The target is a DUF3168 domain-containing protein, possibly just one domain of it, and the binder is an antibody Fv.

Target sequence: MTGQQAITEICKMLDAGNVGIQIFKNRREVNFSGSEYIVVNHLPFPQECGLQEGYANINIHAKDTDTGEPDSGRIDQISALVLPLFKETEDAEGNIYTARLGAEFSLYDDSFVPDEDGTSYQNFKIKVTYYN

Starting Fv: VH: EVKLVESGPELKKPGETVKISCKASGFTDNNGFMNWVKQAPGKGLKWMGWIRTGTGETTYADDFKGRFAFSLETSASTAYLQINNLKNEDTATYFCARGEGLYSGFEYWGQGTTLTVSS VL: DIVMTQAPATLSVTPGDRVSLSCRASQSVDVYVYWYQQKSHESPRLLLKYADESISGIPSRFSGSGSGSDFTLTINSVEPEDVGMYYCQNNKNQRSTFGGGTKLEIK

Co-folded model of the target and the binder:
Amino acid sequence: MTGQQAITEICKMLDAGNVGIQIFKNRREVNFSGSEYIVVNHLPFPQECGLQEGYANINIHAKDTDTGEPDSGRIDQISALVLPLFKETEDAEGNIYTARLGAEFSLYDDSFVPDEDGTSYQNFKIKVTYYN
Amino acid sequence: EVKLVESGPELKKPGETVKISCKASGFTDNNGFMNWVKQAPGKGLKWMGWIRTGTGETTYADDFKGRFAFSLETSASTAYLQINNLKNEDTATYFCARGEGLYSGFEYWGQGTTLTVSS
Amino acid sequence: DIVMTQAPATLSVTPGDRVSLSCRASQSVDVYVYWYQQKSHESPRLLLKYADESISGIPSRFSGSGSGSDFTLTINSVEPEDVGMYYCQNNKNQRSTFGGGTKLEIK
């Protein structure tokens, strides 16, 4: 599995979760003028034989409030649609993930990033476990 | 069972107004998008835009900005297409359509409403 | 808006033939390509989503392929009931455009 294949699948999962805002693979389009969007990209995906781990980013962008603070309410609304998509299965060991294309997609961590330009984003890092 | 049922055929004269309904049943979400699609006789499918069932937010294709208006009656699970100042070129079948999400394609279609505009 | 160009306009075939219908986007549309069948006097029916994903209740002879801007619908063994119009669609950027359609008919 390549990183591009993994983030393509993540984009399909987000749409099935009905997040209802623009989704970009890899980067935002240069001429996009909307204030809310999701960017899905990935870190290096190892291509060795056997069981591998790669990481993808889901960045939920929203415009800051009129007082310049992050719109945490709006980000929470979108996050509530995203998080369950990676929690379809719990195995006997308590691991929580979603299986697609023979790989396991799980929430690894999250971070919040205030932007300098009046927008902020919530990052969800997705661990992708795949067999080569 | 998910189902979309449109109002019956319409016969109108130029300059009149028509309001086509699309009643939805079996949908459980409030984030859906109802799309409208025009098909002129013997022609292909032309997307007109959507209305978001949870908010009433609308998007219109460029060719359908102006005389065309989407609306909702949420208490009746019904979307409406209104066409003002009807013209002969508005003669077409009008479909309502939606899927699970905005990008999932149109899995569900109404049966179509035939509109004839003639003097 | 993204222009979807379909070819050929008409495809005349014999039952059992393997046929391919082309759809080309004016720019990359990622995974947001859908295929529909419309029979005479009927509503369109979704055949494939995300270019290549099957849908429950659609015969397995329908398959999709393609990436970037070039997409193909393949019917592995055409049946007489497959006569009709076939449309591709993109939904990228929350806006939809349909191709002009391909008419499939039996010789």

The site takes in the target's helical residues T8, E9, C11, K12, D15, A16 and R74, strand residues I23 and K25, and loop residues N18, G20, I21, Q22 and E29. Numbering runs sequentially along each chain, without an antibody scheme. All structures and changes in binding here are computed, not measured. Each variant is built on and compared with the incumbent, the best design so far.

We begin with N to D at heavy-chain position 31 and L to A at heavy-chain position 102. N31, in CDR-H1, hydrogen-bonds through its backbone to target N18, while L102, in CDR-H3, only grazes target D15 and N18. The modelled interaction gets stronger, and this variant becomes the incumbent. D31 adds a side-chain hydrogen bond to target N18, and the A102 backbone now bonds to target D15. Heavy-chain R52 gains a bond to the N18 backbone and leaves the like-charged target R74, though heavy-chain F33 loses its packing on target G20. A smaller residue at 102 may let the loop settle closer.

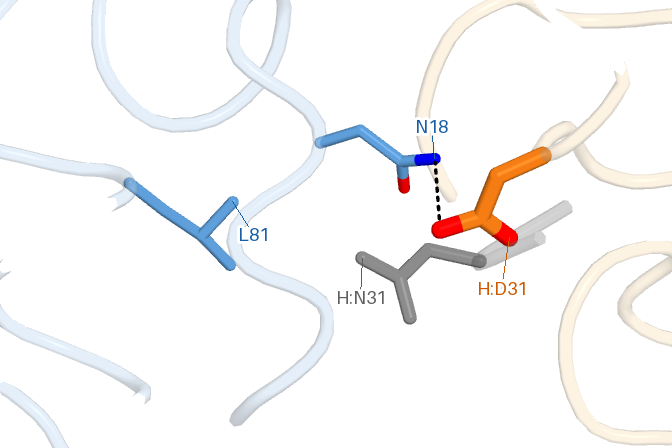
N to D at heavy-chain position 31 beside target N18 and L81, with the old side chain gray, the new one orange and target residues blue. Here and below, any dashes link polar atoms that lie close in one sampled model; some don't hold up in repeat predictions, and the text doesn't count them.

Next come R to N at heavy-chain position 52 and E to D at heavy-chain position 100. R52, in CDR-H2, bonds to the target N18 backbone, and E100 brushes target A16 and N18. The pair is predicted to be very damaging, and no reliable pose emerges. Both side chains get shorter, so lost reach is a possible cause, but neither can be blamed individually.

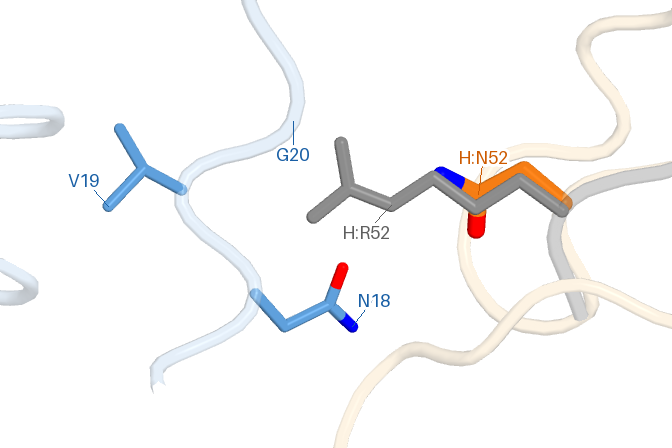
R to N at heavy-chain position 52, overlaid on the earlier pose, with target N18, V19 and G20.

Consider S to A at heavy-chain position 104, where serine bonds to target D15 through both backbone and hydroxyl. The swap is predicted to be tolerated, with no clear gain, so the incumbent stays. Alanine keeps the backbone bond, and heavy-chain Y103 picks up packing on target Q22. The hydroxyl appears dispensable.

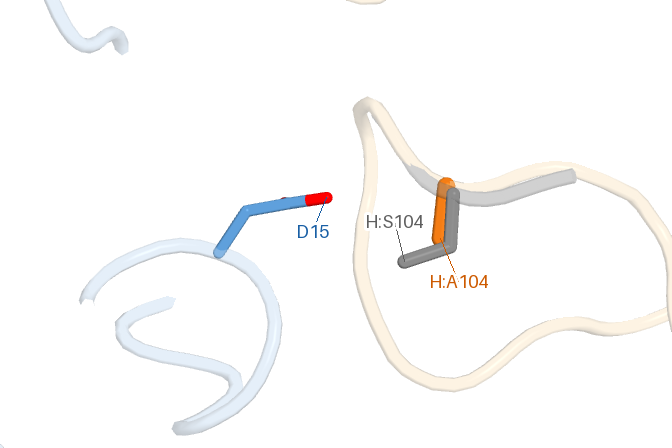
S to A at heavy-chain position 104, with target D15.

Now take D to N at heavy-chain position 31, restoring the starting residue in place of an aspartate whose backbone and side chain bond to target N18. The modelled interaction is essentially unchanged, and D31 stays. Asparagine keeps only the backbone bond, while heavy-chain R52 gains a bond to the target G20 backbone. Since this variant differs from the start only by A102, that alanine probably accounts for the earlier gain.

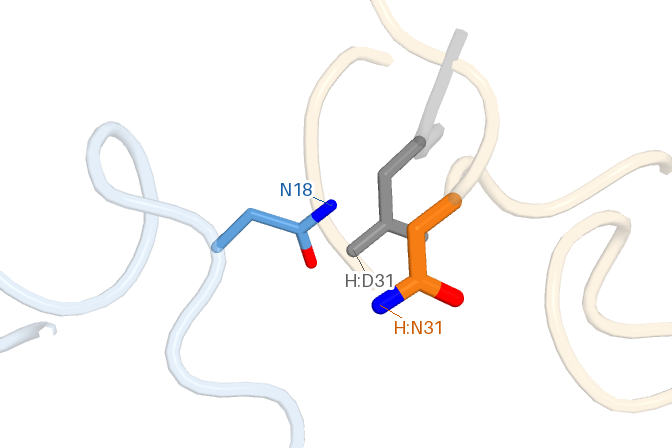
D to N at heavy-chain position 31, with target N18.

Another variant combines G to A at heavy-chain position 101, E to F at light-chain position 53 and N to Q at light-chain position 93. G101 lies lightly against target D15 and N18. E53 forms a salt bridge with target K12 near the like-charged E9, and N93 hydrogen-bonds to target Q22. The modelled interaction gets much weaker, with no dependable pose. Phenylalanine cannot keep the salt bridge, and alanine may crowd a turn that suits glycine, but these effects are not separated.

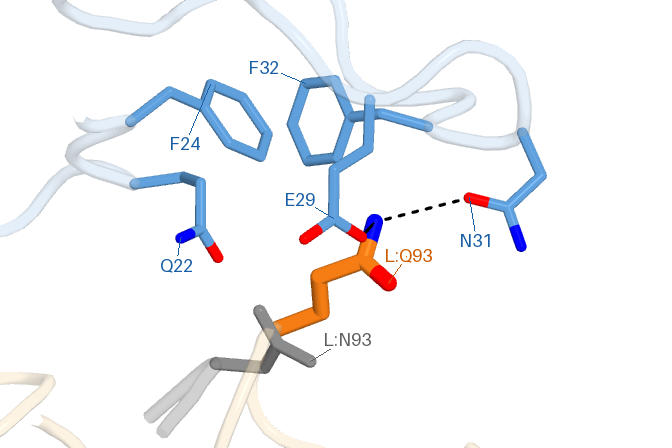
N to Q at light-chain position 93, with target Q22, F24, E29, N31 and F32.

We turn to D to T at heavy-chain position 31, Y to Q at heavy-chain position 103 and S to P at light-chain position 54. D31 bonds to target N18, and S54 has no steady target contact. Y103 packs on target D15 and I23, and hydrogen-bonds to D15, Q22 and the I23 backbone. The combination is predicted to be advantageous and becomes the incumbent.

T31 retains a side-chain bond to target N18, Q103 keeps the bonds to D15 and I23 without the ring's packing, and P54 makes no steady contact. New hydrogen bonds join heavy-chain E100 to target N18, light-chain Y50 to D15 and light-chain K92 to Q22. Heavy-chain R52 loses its bond to N18, and light-chain N93 its bond to Q22. Slimmer glutamine may let neighbouring loops reseat, though no single swap can take the credit.

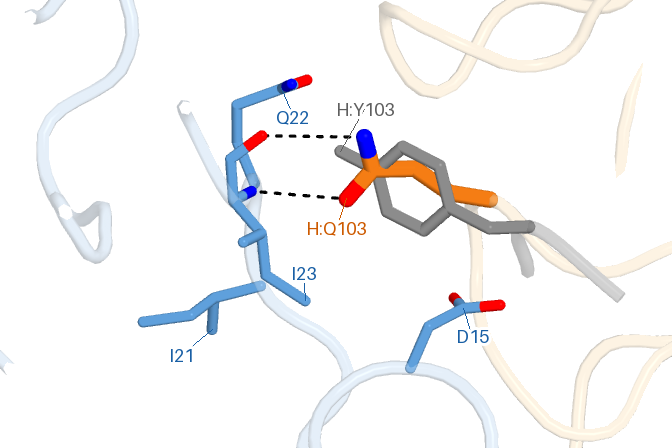
Y to Q at heavy-chain position 103, with target D15, I21, Q22 and I23.

What about E to W at heavy-chain position 100, where the glutamate's backbone bonds to target N18? The modelled interaction gets stronger, and W100 is carried forward. Tryptophan itself hardly meets N18, but heavy-chain D29 now bonds to it, and light-chain Q94 bonds to target Q22. The direct contacts do not explain the gain. It may come from reshaping the loop or removing negative charge near target D15.

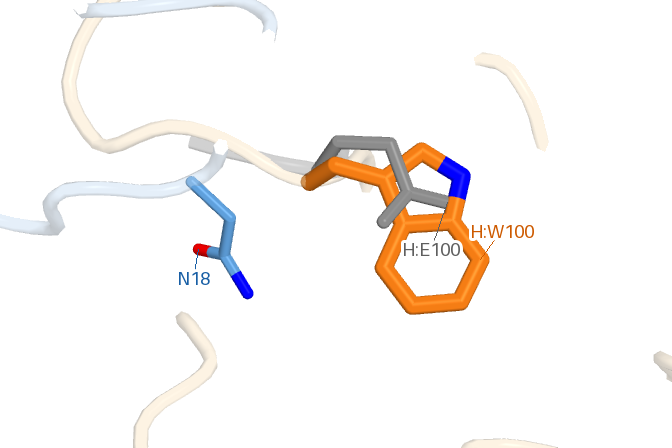
E to W at heavy-chain position 100, with target N18.

Staying in CDR-H3, take Q to P at heavy-chain position 103 with S to T at heavy-chain position 104. Both old residues bond to target D15, and Q103 also reaches the target I23 backbone. This is predicted to be severely damaging, and the model finds no convincing pose. Proline lacks the backbone NH that a carboxylate accepts, and branched threonine may crowd the same spot.

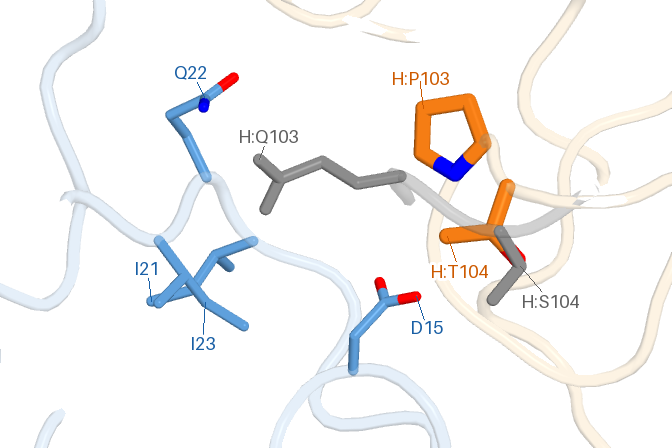
Q to P and S to T at heavy-chain positions 103 and 104, overlaid on the earlier pose, with target D15, I21, Q22 and I23.

Now Q to Y at heavy-chain position 103 accompanies D to N at light-chain position 30 and V to Y at light-chain position 31. Q103 bonds to target D15 and I23, D30 forms a salt bridge with target K25, and V31 packs on target T8 and K12. The modelled interaction becomes far weaker, leaving the pose uncertain. Earlier incumbents accommodate Y103, so suspicion falls more on the lost charge and the added bulk in CDR-L1.

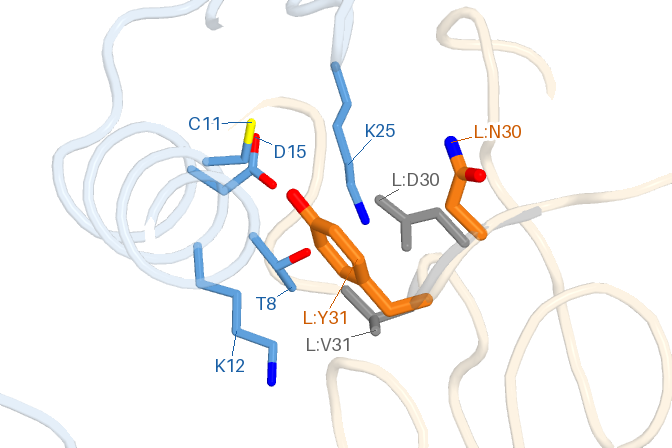
D to N and V to Y at light-chain positions 30 and 31, with target T8, C11, K12, D15 and K25.

Consider G to P at heavy-chain position 101 with Y to P at light-chain position 50. G101 skims target D15 and N18. Y50 packs along target K12, D15 and A16, bonding to D15 and the A16 backbone. The pair is predicted to be highly damaging, and no trustworthy pose results. Proline cannot replace tyrosine's broad ring and hydroxyl, and either proline could distort its loop.

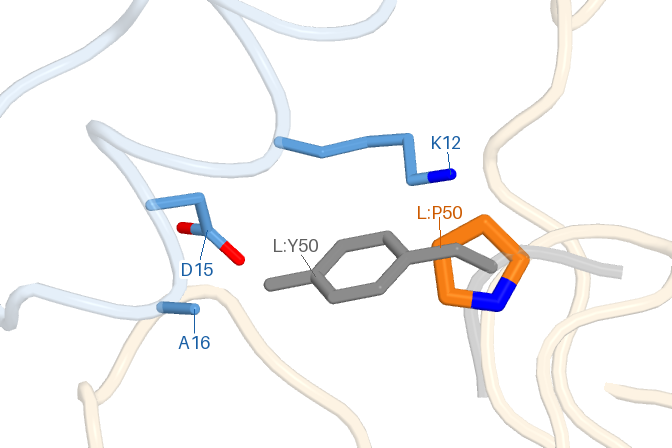
Y to P at light-chain position 50, overlaid on the earlier pose, with target K12, D15 and A16.

Next, Q to N at heavy-chain position 103 is paired with Y to R at light-chain position 34. Q103 links target D15 and I23, whereas Y34 has only marginal contact with D15. The modelled interaction gets much weaker, without a settled pose. Asparagine may fall short of I23, or arginine may disturb packing where the antibody chains meet.

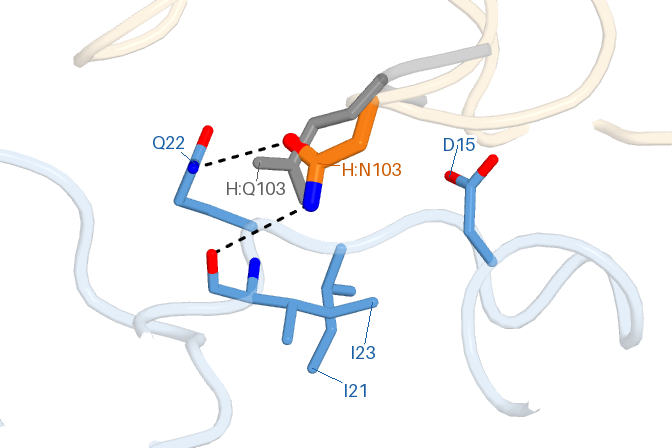
Q to N at heavy-chain position 103, with target D15, I21, Q22 and I23.

Take Y to H at light-chain position 32, where tyrosine just brushes target C11 and I23. This swap alone is predicted to be very damaging. Histidine makes no steady target contact. Light-chain Y50 loses its packing on target D15 and its bond to A16, and light-chain Q94 lets go of target Q22, although heavy-chain F33 regains packing on G20. Y32 probably holds its neighbours in place, so sparse contact does not make a position free to change.

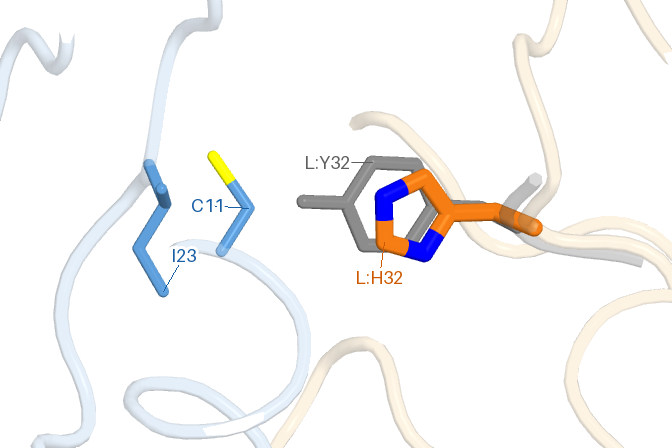
Y to H at light-chain position 32, with target C11 and I23.

Another variant has W to K at heavy-chain position 100 and S to H at heavy-chain position 104. W100 grazes target N18, and S104 bonds to target D15. The modelled interaction weakens sharply. K100 only skims target A16 and N18, while H104 keeps the backbone bond to D15 but trades the hydroxyl bond for packing. Again light-chain Y50 and Q94 lose their bonds to A16 and Q22, and heavy-chain F33 packs on G20. Since alanine is tolerated at 104, histidine's bulk or the loss of tryptophan is a likelier cause than the missing hydroxyl.

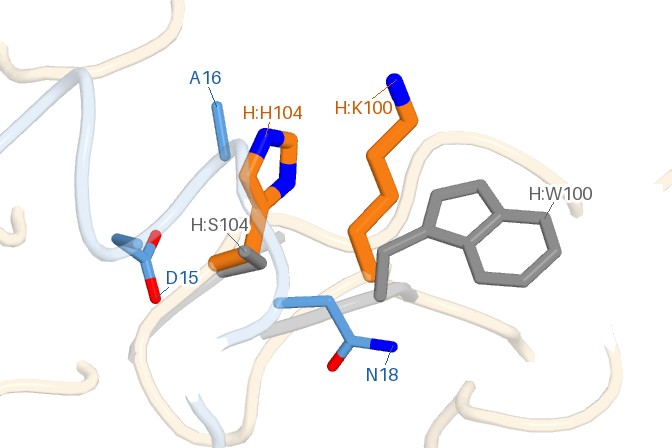
W to K and S to H at heavy-chain positions 100 and 104, with target D15, A16 and N18.

Now pair Q to V at heavy-chain position 103 with D to N at light-chain position 30. The old residues bond to target D15 and I23 and form the salt bridge with target K25, respectively. The predicted damage is large, and no credible pose appears. Valine's side chain cannot hydrogen-bond, and asparagine carries no charge. Both variants containing N30 fare badly, but it is never tested alone.

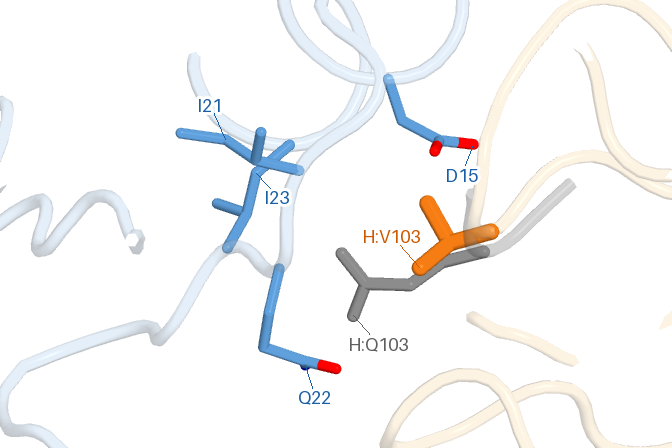
Q to V at heavy-chain position 103, overlaid on the earlier pose, with target D15, I21, Q22 and I23.

The best design overall is therefore the incumbent carrying heavy-chain T31, W100, A102 and Q103 and light-chain P54. Its modelled interaction is much stronger than the start's, and its interface is predicted with confidence.

Final Fv: VH: EVKLVESGPELKKPGETVKISCKASGFTDNTGFMNWVKQAPGKGLKWMGWIRTGTGETTYADDFKGRFAFSLETSASTAYLQINNLKNEDTATYFCARGWGAQSGFEYWGQGTTLTVSS VL: DIVMTQAPATLSVTPGDRVSLSCRASQSVDVYVYWYQQKSHESPRLLLKYADEPISGIPSRFSGSGSGSDFTLTINSVEPEDVGMYYCQNNKNQRSTFGGGTKLEIK

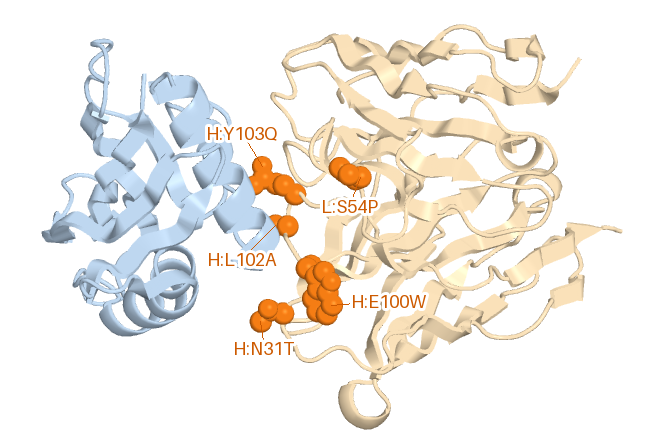
The whole final complex, with the target pale blue, the binder pale orange and side chains that differ from the start as orange spheres.

The predictions favor a binder that cups target D15 with the backbone of heavy-chain positions 102 to 104. That stretch suits a small residue at 102, a long hydrogen-bonding side chain such as glutamine at 103 to reach target I23, and serine or alanine at 104. Tryptophan is preferred to glutamate at heavy-chain 100, while heavy-chain 31 accepts several small polar residues. Heavy-chain D29 and R52 supply bonds to target N18 and G20.

On the light chain, the predictions favor Y50 and compact V31 against the target helix, with Y32 as likely support and Q94 bonding to target Q22. Complementary charges line the edge: light-chain D30, E53 and K92 face target K25, K12 and E29. Avoid histidine at light-chain 32. On the less certain evidence of combined swaps, also avoid proline in the D15-binding stretch or at light-chain 50, replacing heavy-chain G101, adding bulk at heavy-chain 104 or light-chain 31, and neutralizing light-chain D30 or E53.